The target is a CENP-V/GFA domain-containing protein from Verrucomicrobiota: MEPDPHSDFHSSETGAPFRDCISCGLPFDHAPETPYLVAKSYRRGECIFEYAICEDCRTSMSREFSRDSRQALNLFFQERVNLSERSSLLSHQYVPAPWIQKCAACEKPRNEAESYSLGGMLLGSDMIYDPYPLCLCGNCEEEIQSLLSPGTKGIWDEFVDTHFDGPPSNLEDLPVKGRPVLF

The starting design is a 91-residue minibinder: MDEIYRNWMKFARAELVRAFKDDPEAVEVLRNMSDEDLAELLDELIELAGEDEEVREMMESNPYLKNFYVFDYLRENGPGESFKEIVRSFR

The two are predicted to dock like this:
């Protein structure tokens, strides 16, 4: 049986598509016109954090970010990811693999990264392409975190602390502790 | 028209339908317009949203993301009458 083309964005915990927004509890199958983001963070091939968040909640959280942080994130994606060039190179690829085979920012191959995160946008059962889906390696995740003001880090840290207790127990011996990625 | 463009326009339509949810006439226009008209509508909404100084600065720093800045603006502020008039002009 060939892999499901969206399987990279299924819950690793259940093996199935995400069902609910982590923030507000919105059931996605009862709101087929509400886009949502899936983010999954990996260490040594194991998913250590995952979440799905509806666009309303994601936008609401990002609205509370400082102006300087929003601008810095915007410039990071303009300068480091080169979204226009990426779109030109990938515009005819209708499956996730080419979009996530390497870090969108530094181009490190995903299979060479000790840690990485995937971000994907979905609407109902459909994957939405361009600029998603994305892969960011652990080093580029750290770079993004370094761009955030303390107040903005506090908002993100509170979200993480509210919804996550840490990596799954079978990954407790990893040498580096990860955190969920802000997409 | 390629599949990525069609999927993106499906996403953009969903974003706008939700942003205008309290105006059933605008929602009806959005659901029934062609992708070509939707692209033209998005360009007009970008111009109108860019009258807000913060939105304009974000759009100037990353023009590739202009549509996302429009969606975020509408979700945060709701559509005003000028936005609704533009949508209705595509009847």
């Amino acid at each position: 049986m060939e892999p499901d083309p969206h399987s990279d964005f299924h819950s690793s915990e259940t093996g199935a598509p995400f069902r609910d927004c982590i923030s507000c509890g919105l059931p996605f199958d009862h709101a087929p016109e509400t886009p949502y983001l899936v983010a999954k963070s990996y260490r040594r091939g194991e998913c250590i954090f995952e979440y799905a968040i509806c666009e309303d909640c994601r936008t609401s959280m990002s609205r509370e970010f400082s102006r300087d942080s929003r601008q810095a994130l915007n410039l990071f994606f303009q300068e480091r990811v080169n979204l226009s060039e990426r779109s030109s190179l990938l515009s005819h690829q209708y499956v996730p693999a080419p979009w996530i085979q390497k870090c969108a920012a530094c181009e490190k191959p995903r299979n060479e990264a000790e840690s990485y995160s995937l971000g994907g946008m979905l609407l109902g059962s459909d994957m939405i392409y361009d600029p998603y889906p994305l892969c960011l390696c652990g080093n580029c995740e750290e770079e993004i975190q370094s761009l955030l003001s303390p107040g903005t880090k506090g908002i993100w840290d509170e979200f993480v602390d509210t919804h996550f207790d840490g990596p799954p127990s079978n990954l407790e011996d990893l040498p580096v502790k990860g955190r969920p990625v802000l997409f | 028209m390629d599949e990525i463009y069609r999927n993106w326009m499906k996403f953009a339509r969903a974003e706008l339908v939700r942003a205008f949810k309290d105006d059933p006439e605008a929602v009806e226009v959005l659901r029934n317009m062609s992708d070509e008209d939707l692209a033209e509508l998005l360009d007009e909404l970008i111009e109108l949203a860019g009258e807000d100084e913060e939105v304009r600065e974000m759009m100037e720093s990353n023009p590739y993301l202009k549509n996302f800045y429009v969606f975020d603006y509408l979700r945060e502020n709701g559509p005003g009458e000028s936005f609704k008039e533009i949508v209705r002009s595509f009847r």

The binder's first helix lies across a mostly loop-built surface of the target, including Glu33 to Pro35, Tyr94 and Leu123 to Asp130. Its fourth and fifth helices, and the loop between them, meet helical target residues from Glu55 to Ser87. All structures and outcomes here come from prediction, and none has been measured.

Each mutant carries one or two swaps in the binder and is compared with the reference, the best design so far.

Asp2Pro changes a residue at the start of helix 1 that only grazes the target's Ser91 and Tyr94. Relative to the reference, it makes the predicted interaction neither stronger nor weaker, and is not kept. Proline finds no lasting contact, and binder Asp72 loses touch with target Thr59, apparently at little cost.

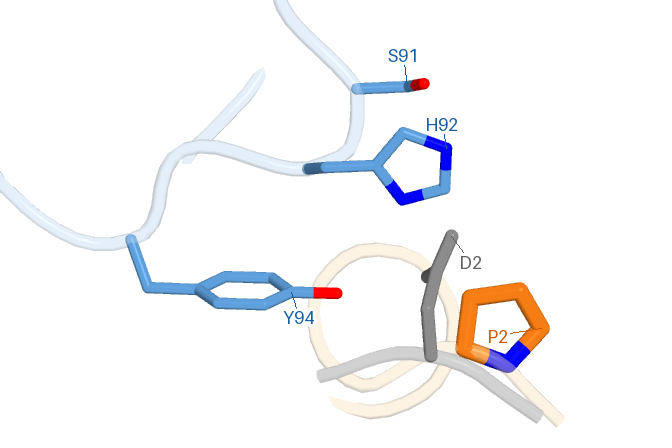
Asp2Pro near target Ser91, His92 and Tyr94, with the old side chain in gray, the new one in orange and target residues in blue. These views use one predicted model apiece and draw its polar contacts as dashes; the discussion ignores those that don't recur across predictions.

Met58Glu/Arg75Gln alters two helices. Met58 rests against the target's Arg70, Gln71 and Asn74, while Arg75 touches its Glu55 and Thr59 and forms a salt bridge with its Asp56. The predicted interface is far worse, and the pair is dropped. No reliable bound arrangement emerges. Losing methionine's packing, the salt bridge or both could be responsible.

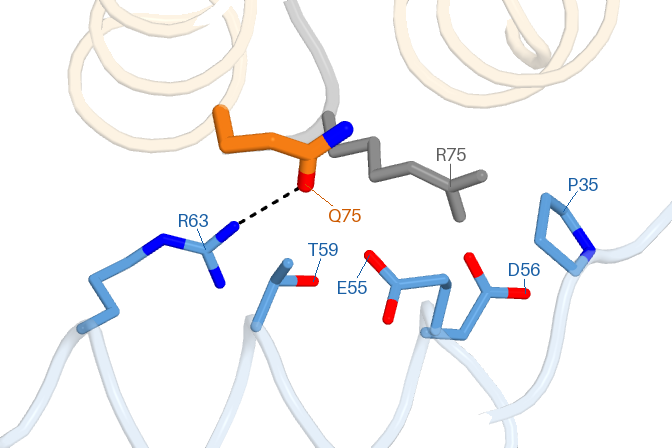
Arg75Gln with target Pro35, Glu55, Asp56, Thr59 and Arg63.

Tyr69Phe removes the hydroxyl from a helix 5 residue that hydrogen-bonds to target Asn74. With this swap, the binder is predicted to be neither tighter nor weaker, so tyrosine stays. The phenylalanine ring leans on Asn74, which may make up for the missing bond.

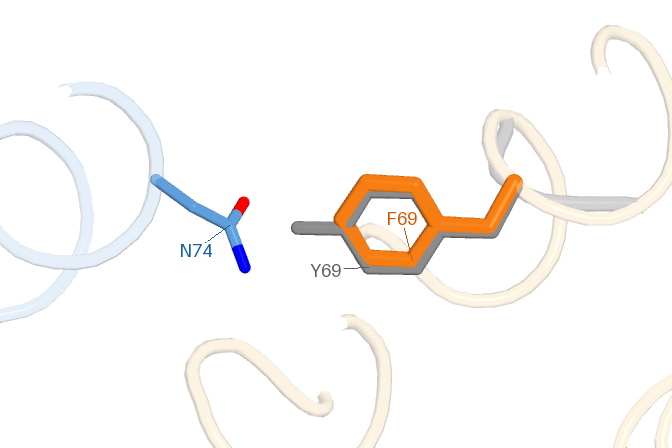
Tyr69Phe beside target Asn74.

Lys10Leu replaces a helix 1 lysine that lies against target Leu123 and pairs with target Asp126. One would expect this mutant to bind far more weakly, and it is set aside. The model cannot place it on the target with confidence. Leucine is greasy but uncharged, so the salt bridge is probably what is missed.

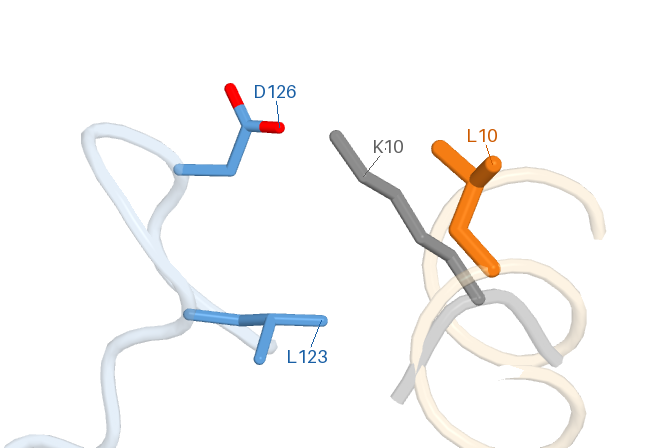
Lys10Leu with target Leu123 and Asp126.

Tyr64His sits in the loop after helix 4, where tyrosine touches the target's Leu83, Ser84 and Ser87 and hydrogen-bonds to its Ser87 and Asp130. The swap strengthens the predicted interaction, and this mutant becomes the reference. Histidine keeps the Leu83 contact and the Asp130 bond, and also nestles against that aspartate. The smaller ring may fit better, though contacts shift elsewhere too: binder Met1 gains a backbone bond to target Tyr94, while binder Met58 and Ser61 lose contacts.

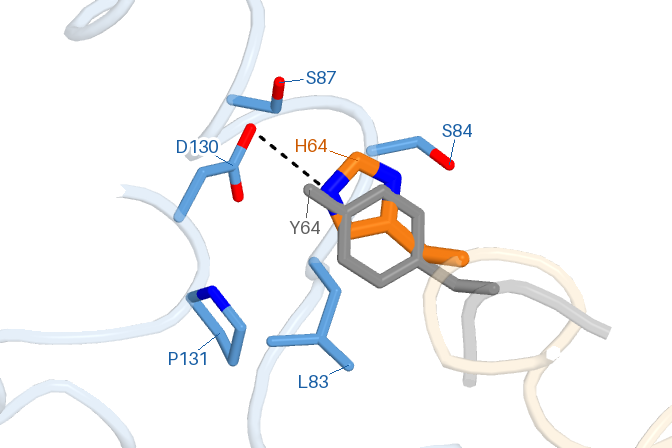
Tyr64His among target Leu83, Ser84, Ser87, Asp130 and Pro131.

Glu15Arg reverses a charge in helix 1, where glutamate touches target Pro35 and sits near the similarly charged target Glu55. The modelled interface comes out far worse, so glutamate remains. Arginine contacts both residues and adds a salt bridge to target Asp56, which makes the result hard to explain from contacts. One possibility is that it crowds binder Arg18 and Arg75, which also pair with Asp56.

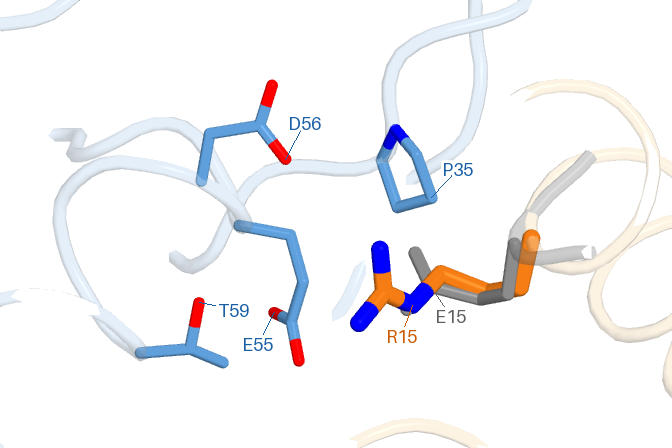
Glu15Arg with target Pro35, Glu55, Asp56 and Thr59.

Val17Lys/Glu76Ile changes a helix 1 valine that brushes target Glu33 and a helix 5 glutamate that rests on target Arg63. Once both are in, the design is predicted to bind far more tightly, and both are carried forward. Lys17 forms a salt bridge with Glu33, which binder Arg31 gives up. Ile76 covers target Thr59 as well as Arg63, and binder Asp72 gains a hydrogen bond to Thr59. The charge pair, the added nonpolar packing or both could account for the gain.

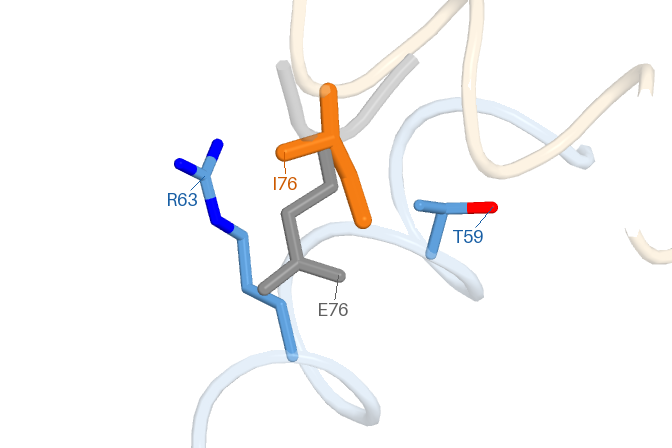
Glu76Ile beside target Thr59 and Arg63.

In Glu54Phe/Asn62Gln, the helix 4 glutamate touches target Arg67 and pairs with target Arg70, while the loop asparagine contacts the target's Asn74 and Gln78 and bonds to the Asn74 backbone. This mutant is expected to bind much more weakly and is discarded. Phe54 lies against both arginines without a salt bridge, Gln62 keeps the old contacts, and binder Ser61 loses a bond to Asn74. The lost charge is a plausible cause, but the swaps are not tested apart.

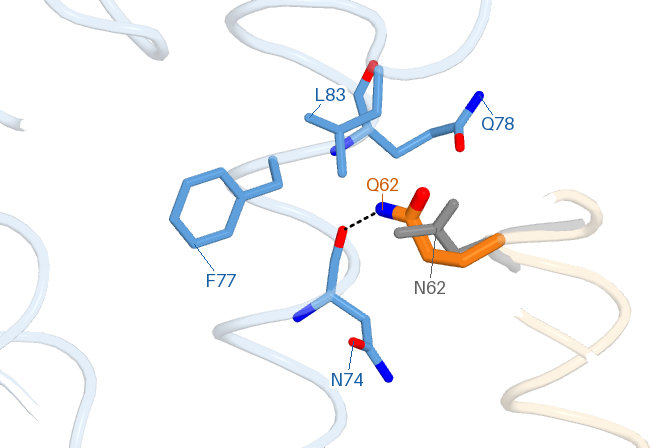
Asn62Gln with target Asn74, Phe77, Gln78 and Leu83.

Glu15Met returns to the glutamate beside the target's Pro35 and Glu55, now with a neutral side chain. It weakens the computed interaction and is not adopted. Methionine touches both residues, but binder Glu57 loses its salt bridge to target Arg67, and binder Asp72 its bond to target Thr59. Since both replacements do worse, glutamate may help position the binder despite the apparent repulsion.

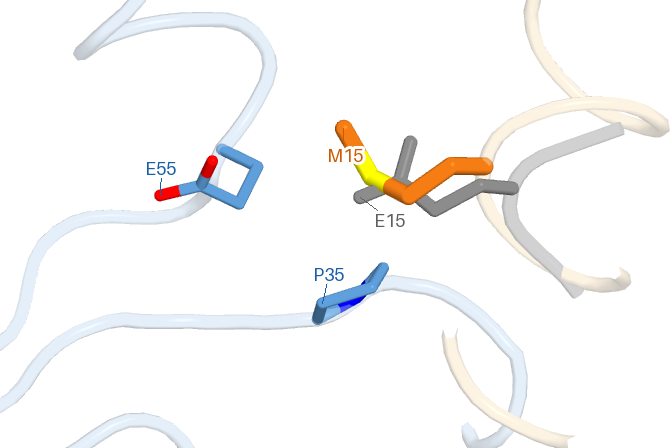
Glu15Met beside target Pro35 and Glu55.

Tyr5Phe changes a helix 1 residue with no consistent target contact. The predicted interface is better than the reference's, and the swap is kept. Phe5 makes no lasting contact either, but binder Asn7 and Trp8 gain hydrogen bonds to the backbone of target Tyr129, and Asn7 settles against target Ile128. The effect seems indirect, perhaps through how the helix sits.

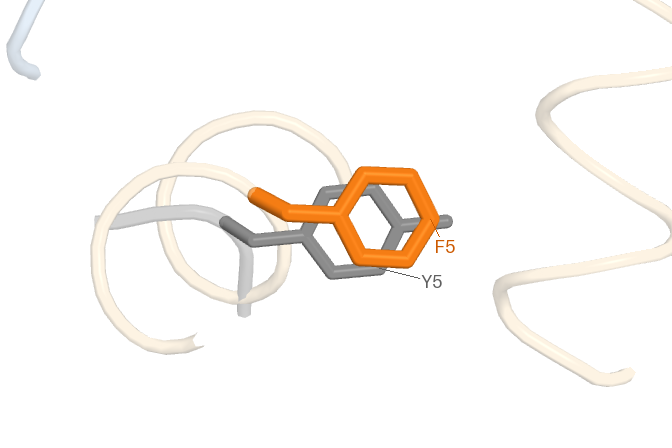
Tyr5Phe, with no target residue close enough to draw.

Arg18Lys/Met58Ala shortens two side chains. In helix 1, Arg18 hydrogen-bonds to target Thr34 and pairs with target Asp56, while Met58 lies across the target's Arg70, Gln71 and Asn74. With these swaps the design becomes a far weaker binder in the prediction, and neither is retained. No dependable complex is found. Lysine may not reproduce arginine's bonds, and alanine offers little packing. Both Met58 mutants fare badly, but each includes a second swap.

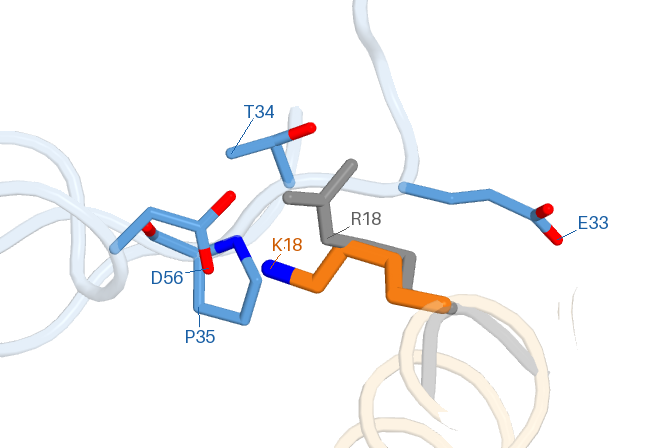
Arg18Lys laid onto the earlier design's pose, with target Glu33, Thr34, Pro35 and Asp56.

Met1Leu changes the binder's first residue, which skims the target's Ser91 and His92. One would expect it to bind about as tightly as the reference, which stands. Leucine rests more fully on both, but packing at the chain's tip seems to add little.

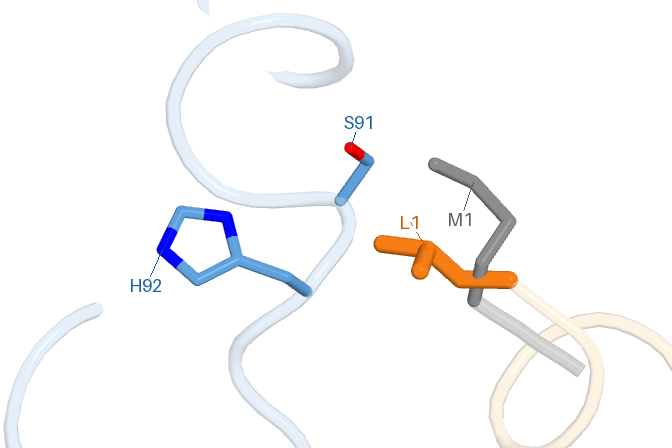
Met1Leu beside target Ser91 and His92.

Lys17Glu reverses the charge that pairs with target Glu33. The predicted interaction is essentially unchanged, so lysine stays. Glu17 has no stable partner, while binder Arg18 now touches Glu33. The salt bridge looks dispensable, hinting that Ile76 mattered more in the earlier double swap.

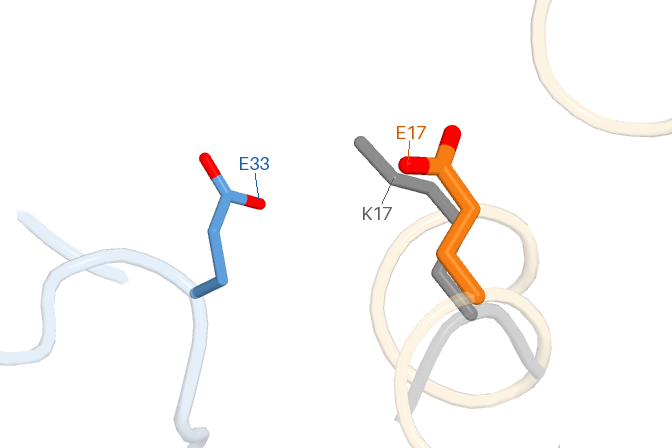
Lys17Glu beside target Glu33.

Glu3Gln neutralizes a helix 1 residue lying against target Tyr94. The modelled interface is about equal to that of the reference, and the swap is left out. Glutamine makes the same contact, which suggests that charge matters little here.

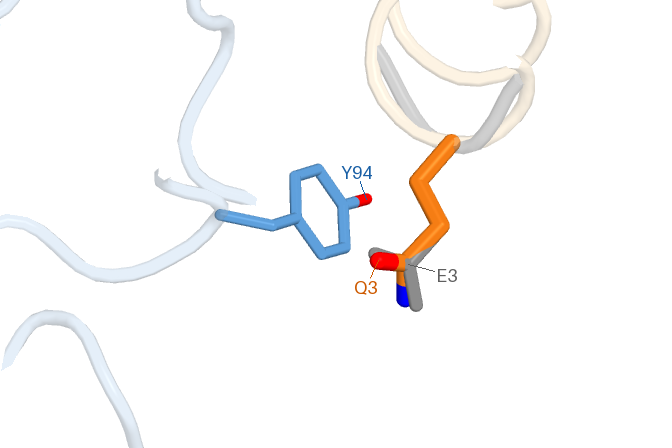
Glu3Gln beside target Tyr94.

Asn7Asp puts an acid in place of a helix 1 amide that touches the target's Tyr94 and Ile128 and hydrogen-bonds to Tyr94 and the backbone of target Met127 and Tyr129. The binder is predicted to become weaker, so asparagine stays. Aspartate keeps only a glancing contact with Ile128, probably because its side chain cannot donate hydrogen bonds to backbone carbonyls.

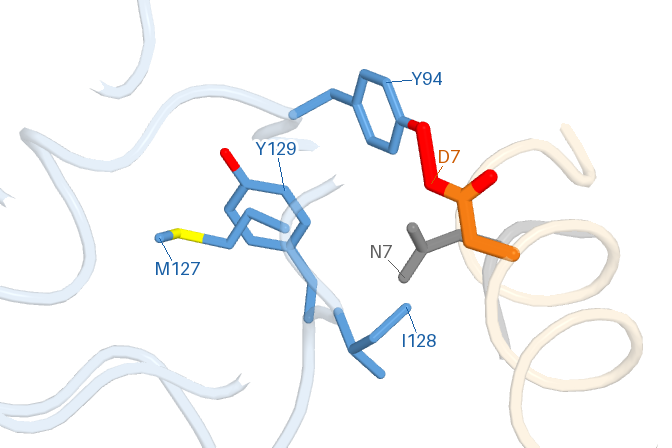
Asn7Asp with target Tyr94, Met127, Ile128 and Tyr129.

The best design overall carries Tyr5Phe/Val17Lys/Tyr64His/Glu76Ile and is predicted to bind far better than the start, with a confidently modelled interface: MDEIFRNWMKFARAELKRAFKDDPEAVEVLRNMSDEDLAELLDELIELAGEDEEVREMMESNPHLKNFYVFDYLRINGPGESFKEIVRSFR

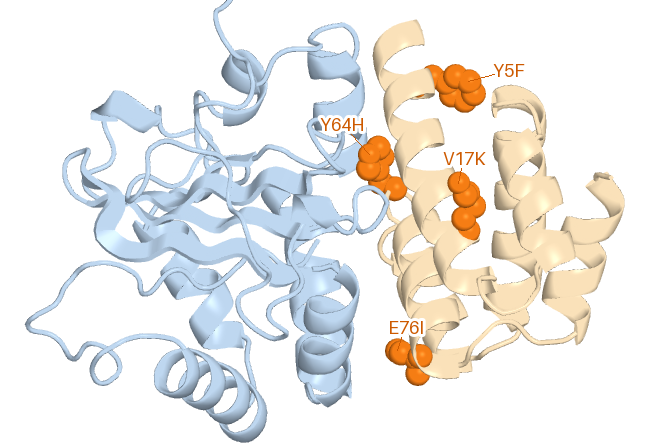
The final complex, with the target in pale blue, the binder in pale orange and side chains that differ from the start as orange spheres.

Along binder helix 1, the predictions favor specific polar partners: an amide at 7 for the target's backbone, lysine at 10 for its Asp126, and probably arginine at 18 for its Thr34 and Asp56. Binder Trp8 and Phe11 also sit in the interface, though neither is varied. Phenylalanine is preferred to tyrosine at 5, away from direct contact.

Across the rest of the binder, they favor histidine at 64 for target Asp130 and, probably, isoleucine at 76 over target Thr59 and Arg63. Binder Glu54, Met58, Asn62 and Arg75 look worth preserving, although that evidence comes only from paired swaps.

Binder positions 1, 2, 3, 17 and 69 tolerate the swaps tried. The predictions argue against an acid at 7, trading the charge at 10 for a hydrophobic side chain, and replacing Glu15 with arginine or methionine just because it sits near another acid.